The target is a PRD domain-containing protein from Bacillales.

Target sequence: MDATLKERVDLLHDTNQINDEIYHRLPGIFDEVEKYLDVILTEENAGSFASHVSVALQRISENNPVTEISDELKSVIEANPKYYQFAKEVLSAGSLNVDAEAAFITLYFCLLTGEENA

Starting minibinder: GRPPTRPERFVLMLVESIVLHLEQTGVASDRLVRRLRRKGRRLARRVRDAEEARVLIRLLMEVAYARNAREAERTLDEVVRKFHRFLREYRAAQ

This is the structural model for those sequences.
């Protein structure tokens, strides 16, 4: 994990935006994302992604995930079903419906890979 | 008047997705939503190509992370300033 990206995650934890369990899961999650997408996550390309995933996991841990998917994001997940399925796996928490959280994360995956393909 | 370009459509999609997200997280206010839509549309209309769209999208995503409306409005103001600076530099190098 890039040092500045780790600093961002440390700050979320230090300000109580994420709990201890999530904080300790994030390095493994980022490793899985790097392997799956074949990208290197840095502060420059992934700072917003790291914050969003972290806080989404926190919302899920509080049984309060977002629940609605915009029409625009519906188009994104329809075009990217494998990314969408992977996003759901990253966020999975028992039987909770993480569909809307995963839809937003799918957009981040498209941005991460589109940057490497540009 | 003409239909938005493909890069412009991605930006408009993001603006509405961020609005929905902020409403669901309890951050949204009427003022924030009006400003986000207005500024987002103005920025989207300035986008000429995919690189400019990609930069704008990355900047706007920071607004979705905001913890309250005041932070979101500050971040949105920073997005406007950063994107205008990017455009000046990027287009000067073209």
């Amino acid at each position: 994990m890039d040092a500045t990206l780790k600093e961002r995650v440390d700050l979320l934890h230090d300000t109580n935006q994420i709990n201890d369990e999530i904080y300790h899961r994030l390095p493994g999650i980022f490793d899985e994302v790097e392997k799956y997408l074949d990208v290197i996550l840095t502060e420059e390309n992934a700072g917003s992604f790291a914050s969003h995933v972290s806080v989404a996991l926190q919302r899920i841990s509080e049984n309060n995930p977002v629940t609605e998917i915009s029409d625009e994001l519906k188009s994104v997940i329809e075009a990217n079903p494998k990314y969408y399925q992977f996003a759901k796996e990253v966020l999975s928490a028992g039987s909770l419906n993480v569909d809307a959280e995963a839809a937003f994360i799918t957009l981040y995956f498209c941005l991460l890979t589109g940057e490497e393909n540009a | 008047g003409r239909p938005p370009t493909r890069p412009e459509r991605f930006v408009l999609m993001l603006v509405e997705s961020i609005v929905l997200h902020l409403e669901q997280t309890g951050v949204a206010s009427d003022r924030l939503v009006r400003r986000l839509r207005r500024k987002g549309r103005r920025l989207a209309r300035r986008v000429r190509d995919a690189e400019e769209a990609r930069v704008l999208i990355r900047l706007l995503m920071e607004v979705a992370y905001a913890r309250n409306a005041r932070e979101a409005e500050r971040t949105l103001d920073e997005v406007v300033r950063k994107f205008h600076r990017f455009l000046r530099e990027y287009r000067a190098a073209q």

Every structure and outcome here is a computed prediction, and none has been tested by experiment.

## Variant 1: Q24→M and R67→H

We begin with two binder changes, Q24→M and R67→H. Q24, on helix 1, rests against target V66 and E68 and hydrogen-bonds to the backbone of T67 and E68. R67, in a loop, meets target Q17.

The result is a poorer predicted binder than the start, which remains our incumbent, the best design so far. The variant has no reliable placement on the target. Methionine cannot reproduce glutamine's hydrogen bonds, though either change could be responsible.

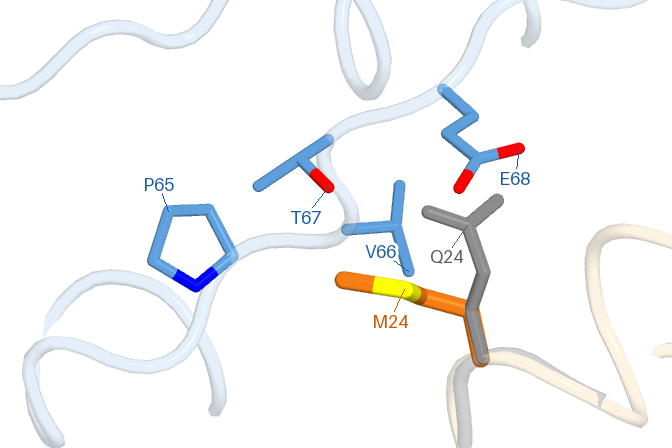
Q24→M is overlaid on the earlier pose beside target V66, T67 and E68, with the old side chain gray, the new one orange and target residues blue. Only one of the repeated predictions is pictured each time, with dashes for its possible hydrogen bonds; only those that persist from model to model count as bonds in the text.

## Variant 2: Q24→V

Now Q24→V comes alone, replacing the amide that holds the target backbone. This is expected to hurt, and the binder's position becomes uncertain. Valine is short and nonpolar, so it probably leaves those backbone groups without a partner.

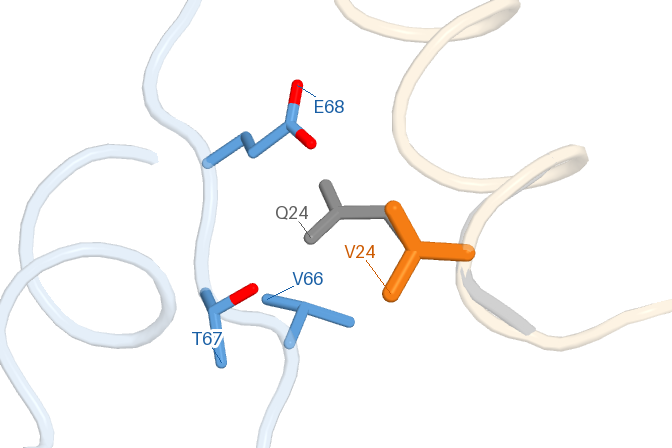
Q24→V is laid onto the earlier pose near target V66, T67 and E68.

## Variant 3: L14→H and E16→W

Elsewhere on helix 1, L14→H and E16→W alter residues that only graze target L107 and E72, respectively. Predicted binding falls below the incumbent's. Histidine adds polarity near a leucine and tryptophan adds bulk, but without a dependable complex, the contacts cannot tell us why.

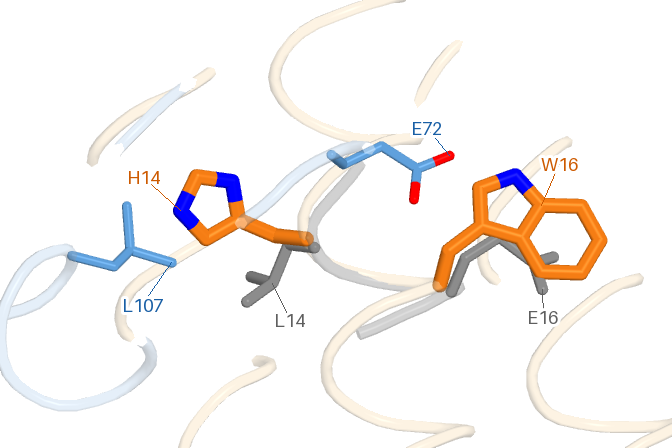
L14→H and E16→W appear on the earlier pose with target E72 and L107.

## Variant 4: L20→Y and R54→N

Next come L20→Y and R54→N. Binder L20 lies against target E68 and S70, while R54, on helix 3, has no lasting target contact. Together they give a poorer predicted binder, with no settled docking. A rigid ring may fit badly against this target loop, but neither change is isolated.

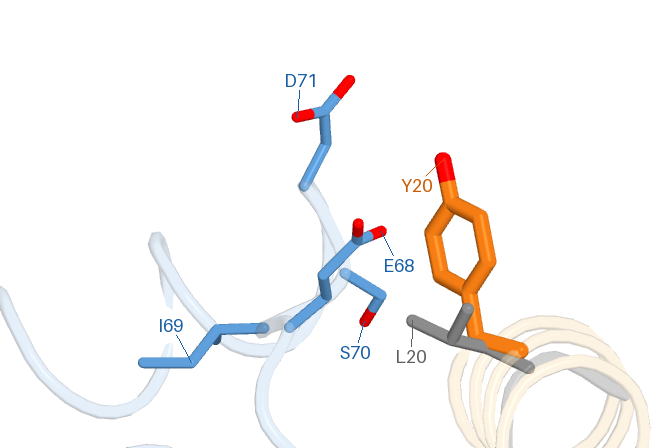
L20→Y is shown with target E68, I69, S70 and D71.

## Variant 5: Q24→R

With Q24→R, another hydrogen-bond donor takes the place beside the backbone of target T67 and E68. The change is expected to hurt, and no convincing arrangement emerges. Donating hydrogen bonds is apparently not enough: arginine is longer than glutamine and lacks its accepting oxygen.

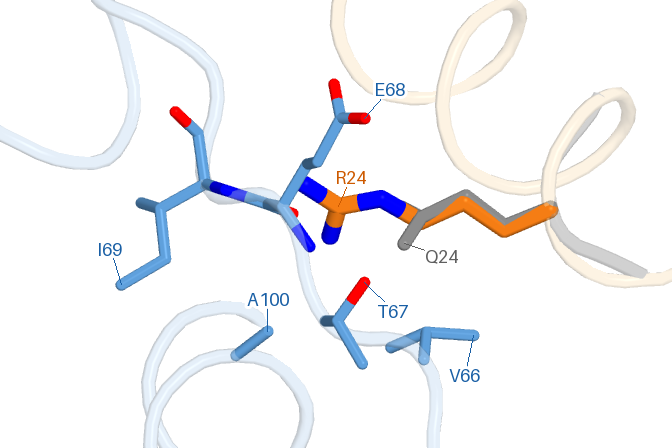
Q24→R is superimposed on the earlier pose near target V66, T67, E68 and I69.

## Variant 6: Q24→Y

Q24→Y swaps the same backbone-gripping amide for a ring with a hydroxyl. This predicted binder is poorer than the incumbent and cannot be placed with confidence. The hydroxyl can both donate and accept, but the ring probably holds it at an unsuitable distance.

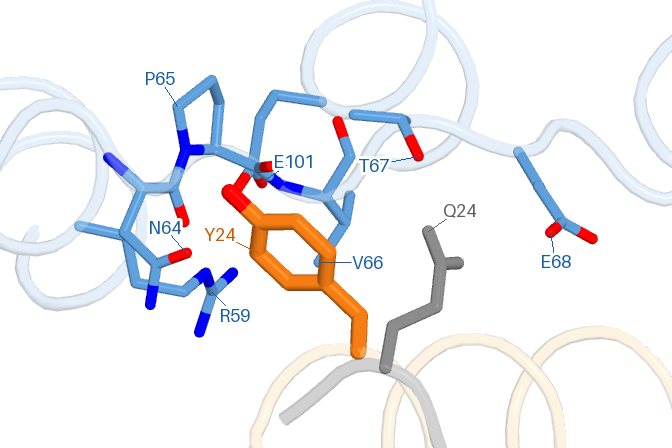
Q24→Y is set on the earlier pose among target R59, V66, T67, E68 and E101.

## Variant 7: M61→A

Let's turn to helix 3, where M61→A shortens a side chain nestled among target F104, L107 and Y108. We get a poorer predicted binder whose orientation is unresolved. Alanine's methyl group likely leaves too much of this hydrophobic patch uncovered.

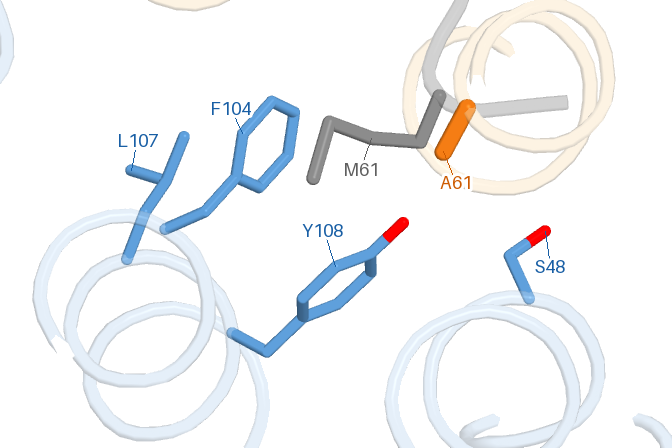
M61→A is shown with target S48, F104, L107 and Y108.

## Variant 8: L20→R and H21→T

L20→R and H21→T change neighbours on helix 1. The leucine touches target E68 and S70, and the histidine leans on target H52 and F104. The pair is expected to hurt, and it yields no trustworthy complex. Losing histidine's ring beside the target's aromatic residues is a plausible cause, although arginine may contribute.

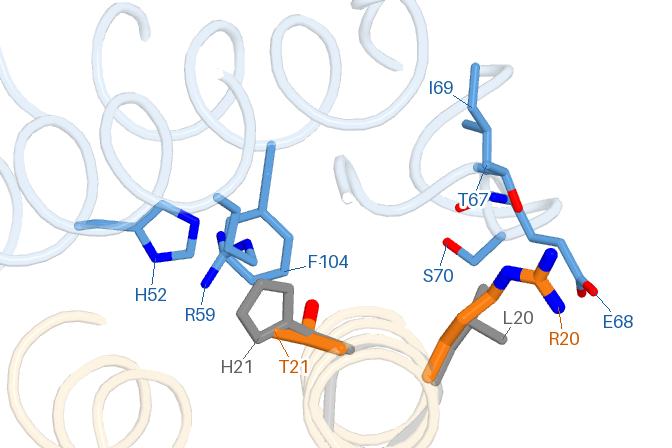
L20→R and H21→T are overlaid on the earlier pose with target H52, E68, S70 and F104.

## Variant 9: Y65→V

Still working from the start, Y65→V replaces a helix 3 tyrosine that contacts target S51. This is a far better predicted binder, and it becomes the incumbent.

Valine keeps the S51 contact and also reaches target H52. A smaller residue gaining a neighbour suggests that tyrosine was too bulky to let the helix sit closely.

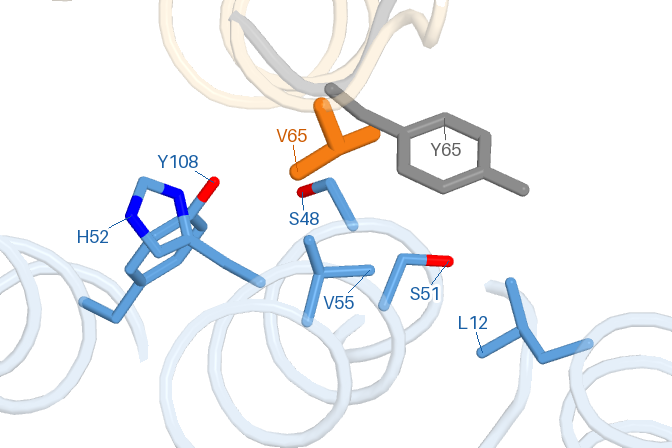
Y65→V is shown among target S48, S51, H52, V55 and Y108.

## Variant 10: S17→A and R58→N

On that background we have S17→A and R58→N. Binder S17 hydrogen-bonds to target S70, and binder R58 lies against target N45. The combination is expected to help, so both changes carry forward.

Alanine gives up the hydrogen bond and sits against target L73, while asparagine only brushes target N45, S48 and L111. A nonpolar group may suit the spot beside L73, but we cannot divide the credit.

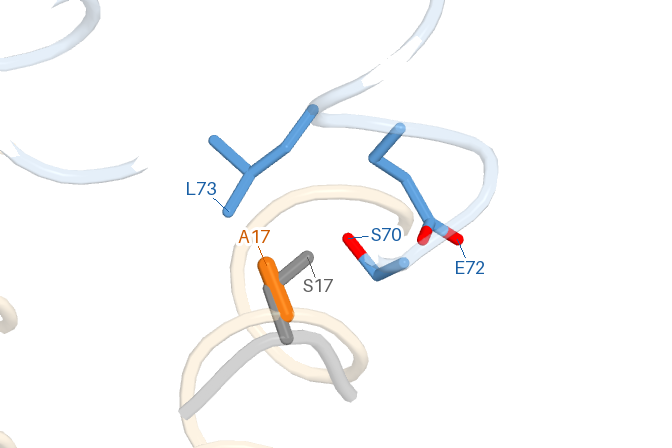
S17→A appears beside target S70, E72 and L73.

## Variant 11: I57→S

I57→S puts a small polar residue on helix 3, where isoleucine meets target L111. Out comes a better predicted binder, our new incumbent.

Serine still touches L111, and contacts appear elsewhere: binder F10 with target L107 and L111, and binder M13 with target V76. Removing bulk from helix 3 may let helix 1 settle closer.

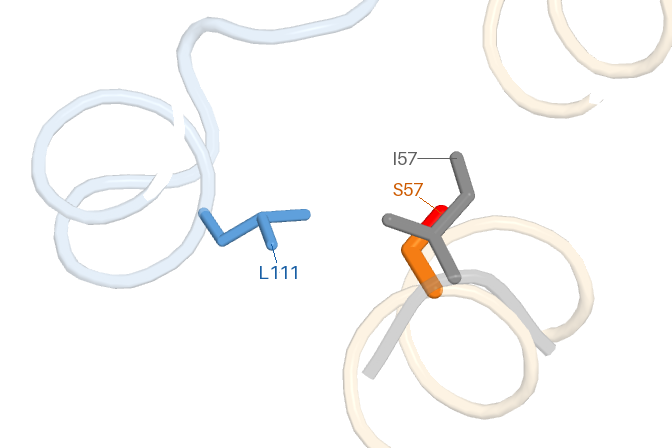
I57→S is shown next to target L111.

## Variant 12: F10→N and D49→S

Consider F10→N with D49→S. The phenylalanine covers target L107, L111 and E116, whereas the aspartate, in a binder loop, has no persistent target partner. Predicted binding is about the same, and the incumbent stays.

Asparagine just skims target N117, and serine remains unengaged. Binder M13 loses target V76 and L107, and binder L20 loses target I69. The contacts don't explain why these losses cost so little.

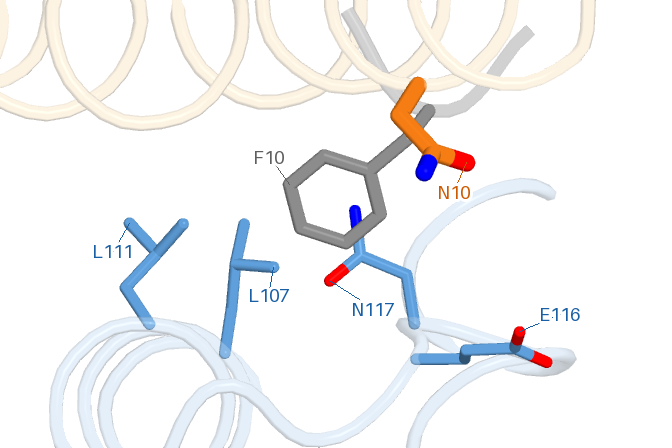
F10→N is shown with target L107, L111, E116 and N117.

## Variant 13: F10→K and R67→H

F10→K removes the same ring from target L107, L111 and E116, while R67→H changes the residue beside target Q17. The expected effect is roughly neutral, so neither is kept.

Lysine forms a salt bridge with target E116, as does binder R6, and the lysine also hydrogen-bonds to target N117. Histidine hydrogen-bonds to Q17. Binder M13 and L20 lose the same contacts as in variant 12. Polar gains may offset lost packing, or position 10 may simply be tolerant.

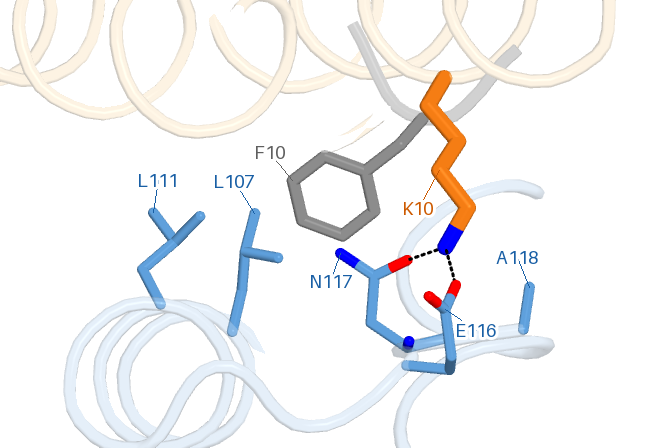
F10→K appears with target L107, L111, E116 and N117.

## Variant 14: Q24→F

Q24→F puts a plain aromatic ring where glutamine still bonds to the backbone of target T67 and E68. This is expected to hurt badly, and the binder no longer has a well-defined position. Phenylalanine's side chain cannot make those bonds, which likely explains the drop.

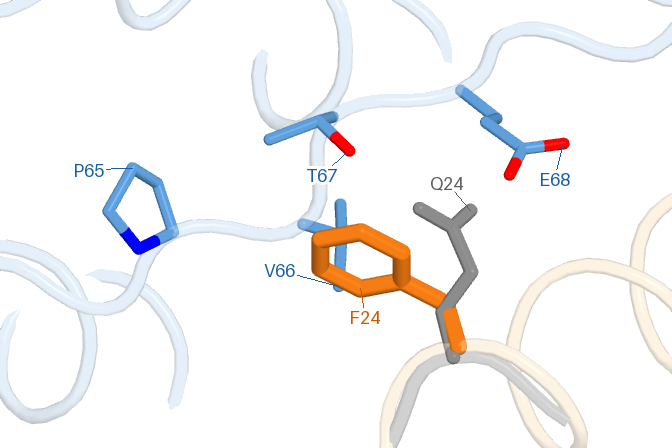
Q24→F is laid onto the earlier pose beside target P65, V66, T67 and E68.

## Variant 15: L14→V and L20→K

Two helix 1 leucines change in L14→V and L20→K. The first has only marginal contact with target L107, and the second lies along target E68, I69 and S70. The variant is a better predicted binder and takes over as incumbent.

Valine now rests against L107, although binder M13 loses that contact. Lysine keeps S70 and forms a salt bridge with target E72. Charge pairing, the valine's fit or both could account for the gain.

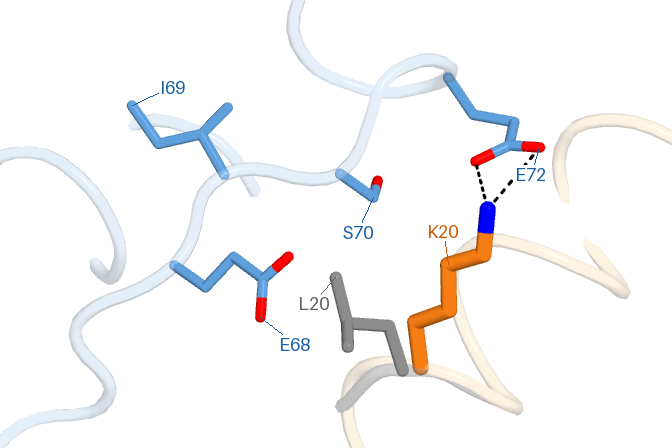
L20→K is shown with target E68, I69, S70 and E72.

## Variant 16: A17→I and L59→E

A17→I enlarges the residue touching target L73, and L59→E adds charge at a helix 3 position with no stable target contact. Expected binding hardly moves, and we keep the incumbent.

Isoleucine reaches target E72, L73, F104 and L107, the glutamate stays unengaged, and binder R54 gains a hydrogen bond to the backbone of target L111. Either the extra contacts add little, or losing the leucine cancels their benefit.

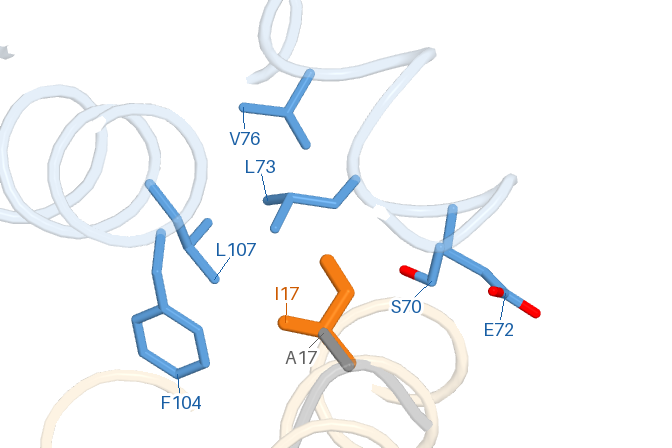
A17→I appears among target E72, L73, F104 and L107.

## Variant 17: Q24→R and R54→I

Here Q24→R is paired with R54→I. The glutamine holds the backbone of target T67 and E68, and binder R54 lightly touches target L111, G114 and E116. The outcome is a far poorer predicted binder.

The new arginine makes a salt bridge with target E68 and touches S70, but the backbone bonds are gone and the binder shifts. Isoleucine finds no steady partner, and binder R67 loses target Q17. A salt bridge seems no substitute for glutamine's fit, though R54→I may share the blame.

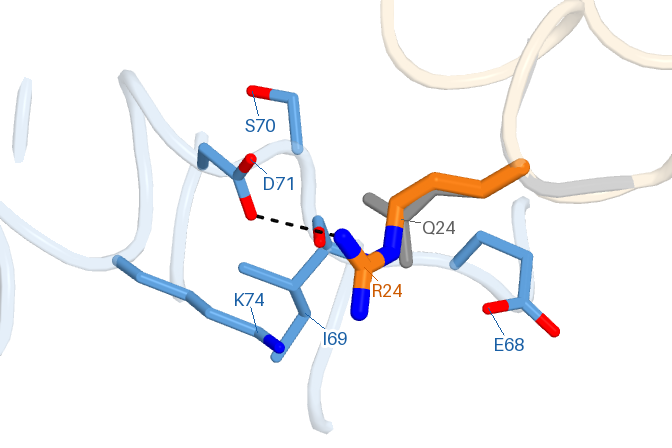
Q24→R is shown near target E68, I69 and S70, with the old binder laid onto the new pose.

## What the target wants

The best design overall is variant 15, a far better predicted binder than the start. It carries L14→V, S17→A, L20→K, I57→S, R58→N and Y65→V.

Final sequence: GRPPTRPERFVLMVVEAIVKHLEQTGVASDRLVRRLRRKGRRLARRVRDAEEARVLSNLLMEVAVARNAREAERTLDEVVRKFHRFLREYRAAQ

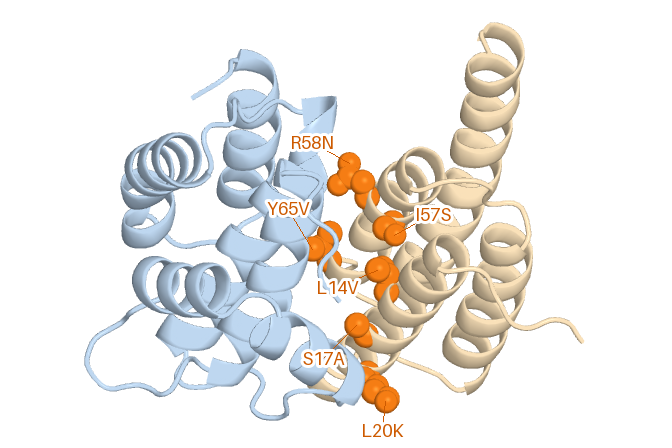
The whole final complex has the target in pale blue and the binder in pale orange, with side chains that differ from the start as orange spheres.

The predictions favor two anchors on the binder: glutamine at 24, bonding to the backbone of target T67 and E68, and a long hydrophobic side chain at 61, where methionine covers target F104, L107, Y108 and L111. Around them, binder H21 meets target H52 and F104, and binder E62 pairs with target R8, though neither is tested alone.

They also favor compact residues on helix 3, above all valine at 65 against target S51 and H52, and then serine at 57 beside target L111. Valine at 14, alanine at 17, asparagine at 58 and lysine at 20, facing target E72, have support only from paired changes. Position 10 appears to tolerate polar replacements.

What the predictions discourage is replacing Q24, cutting M61 down to alanine, or restoring the bulky residues at 57 and 65.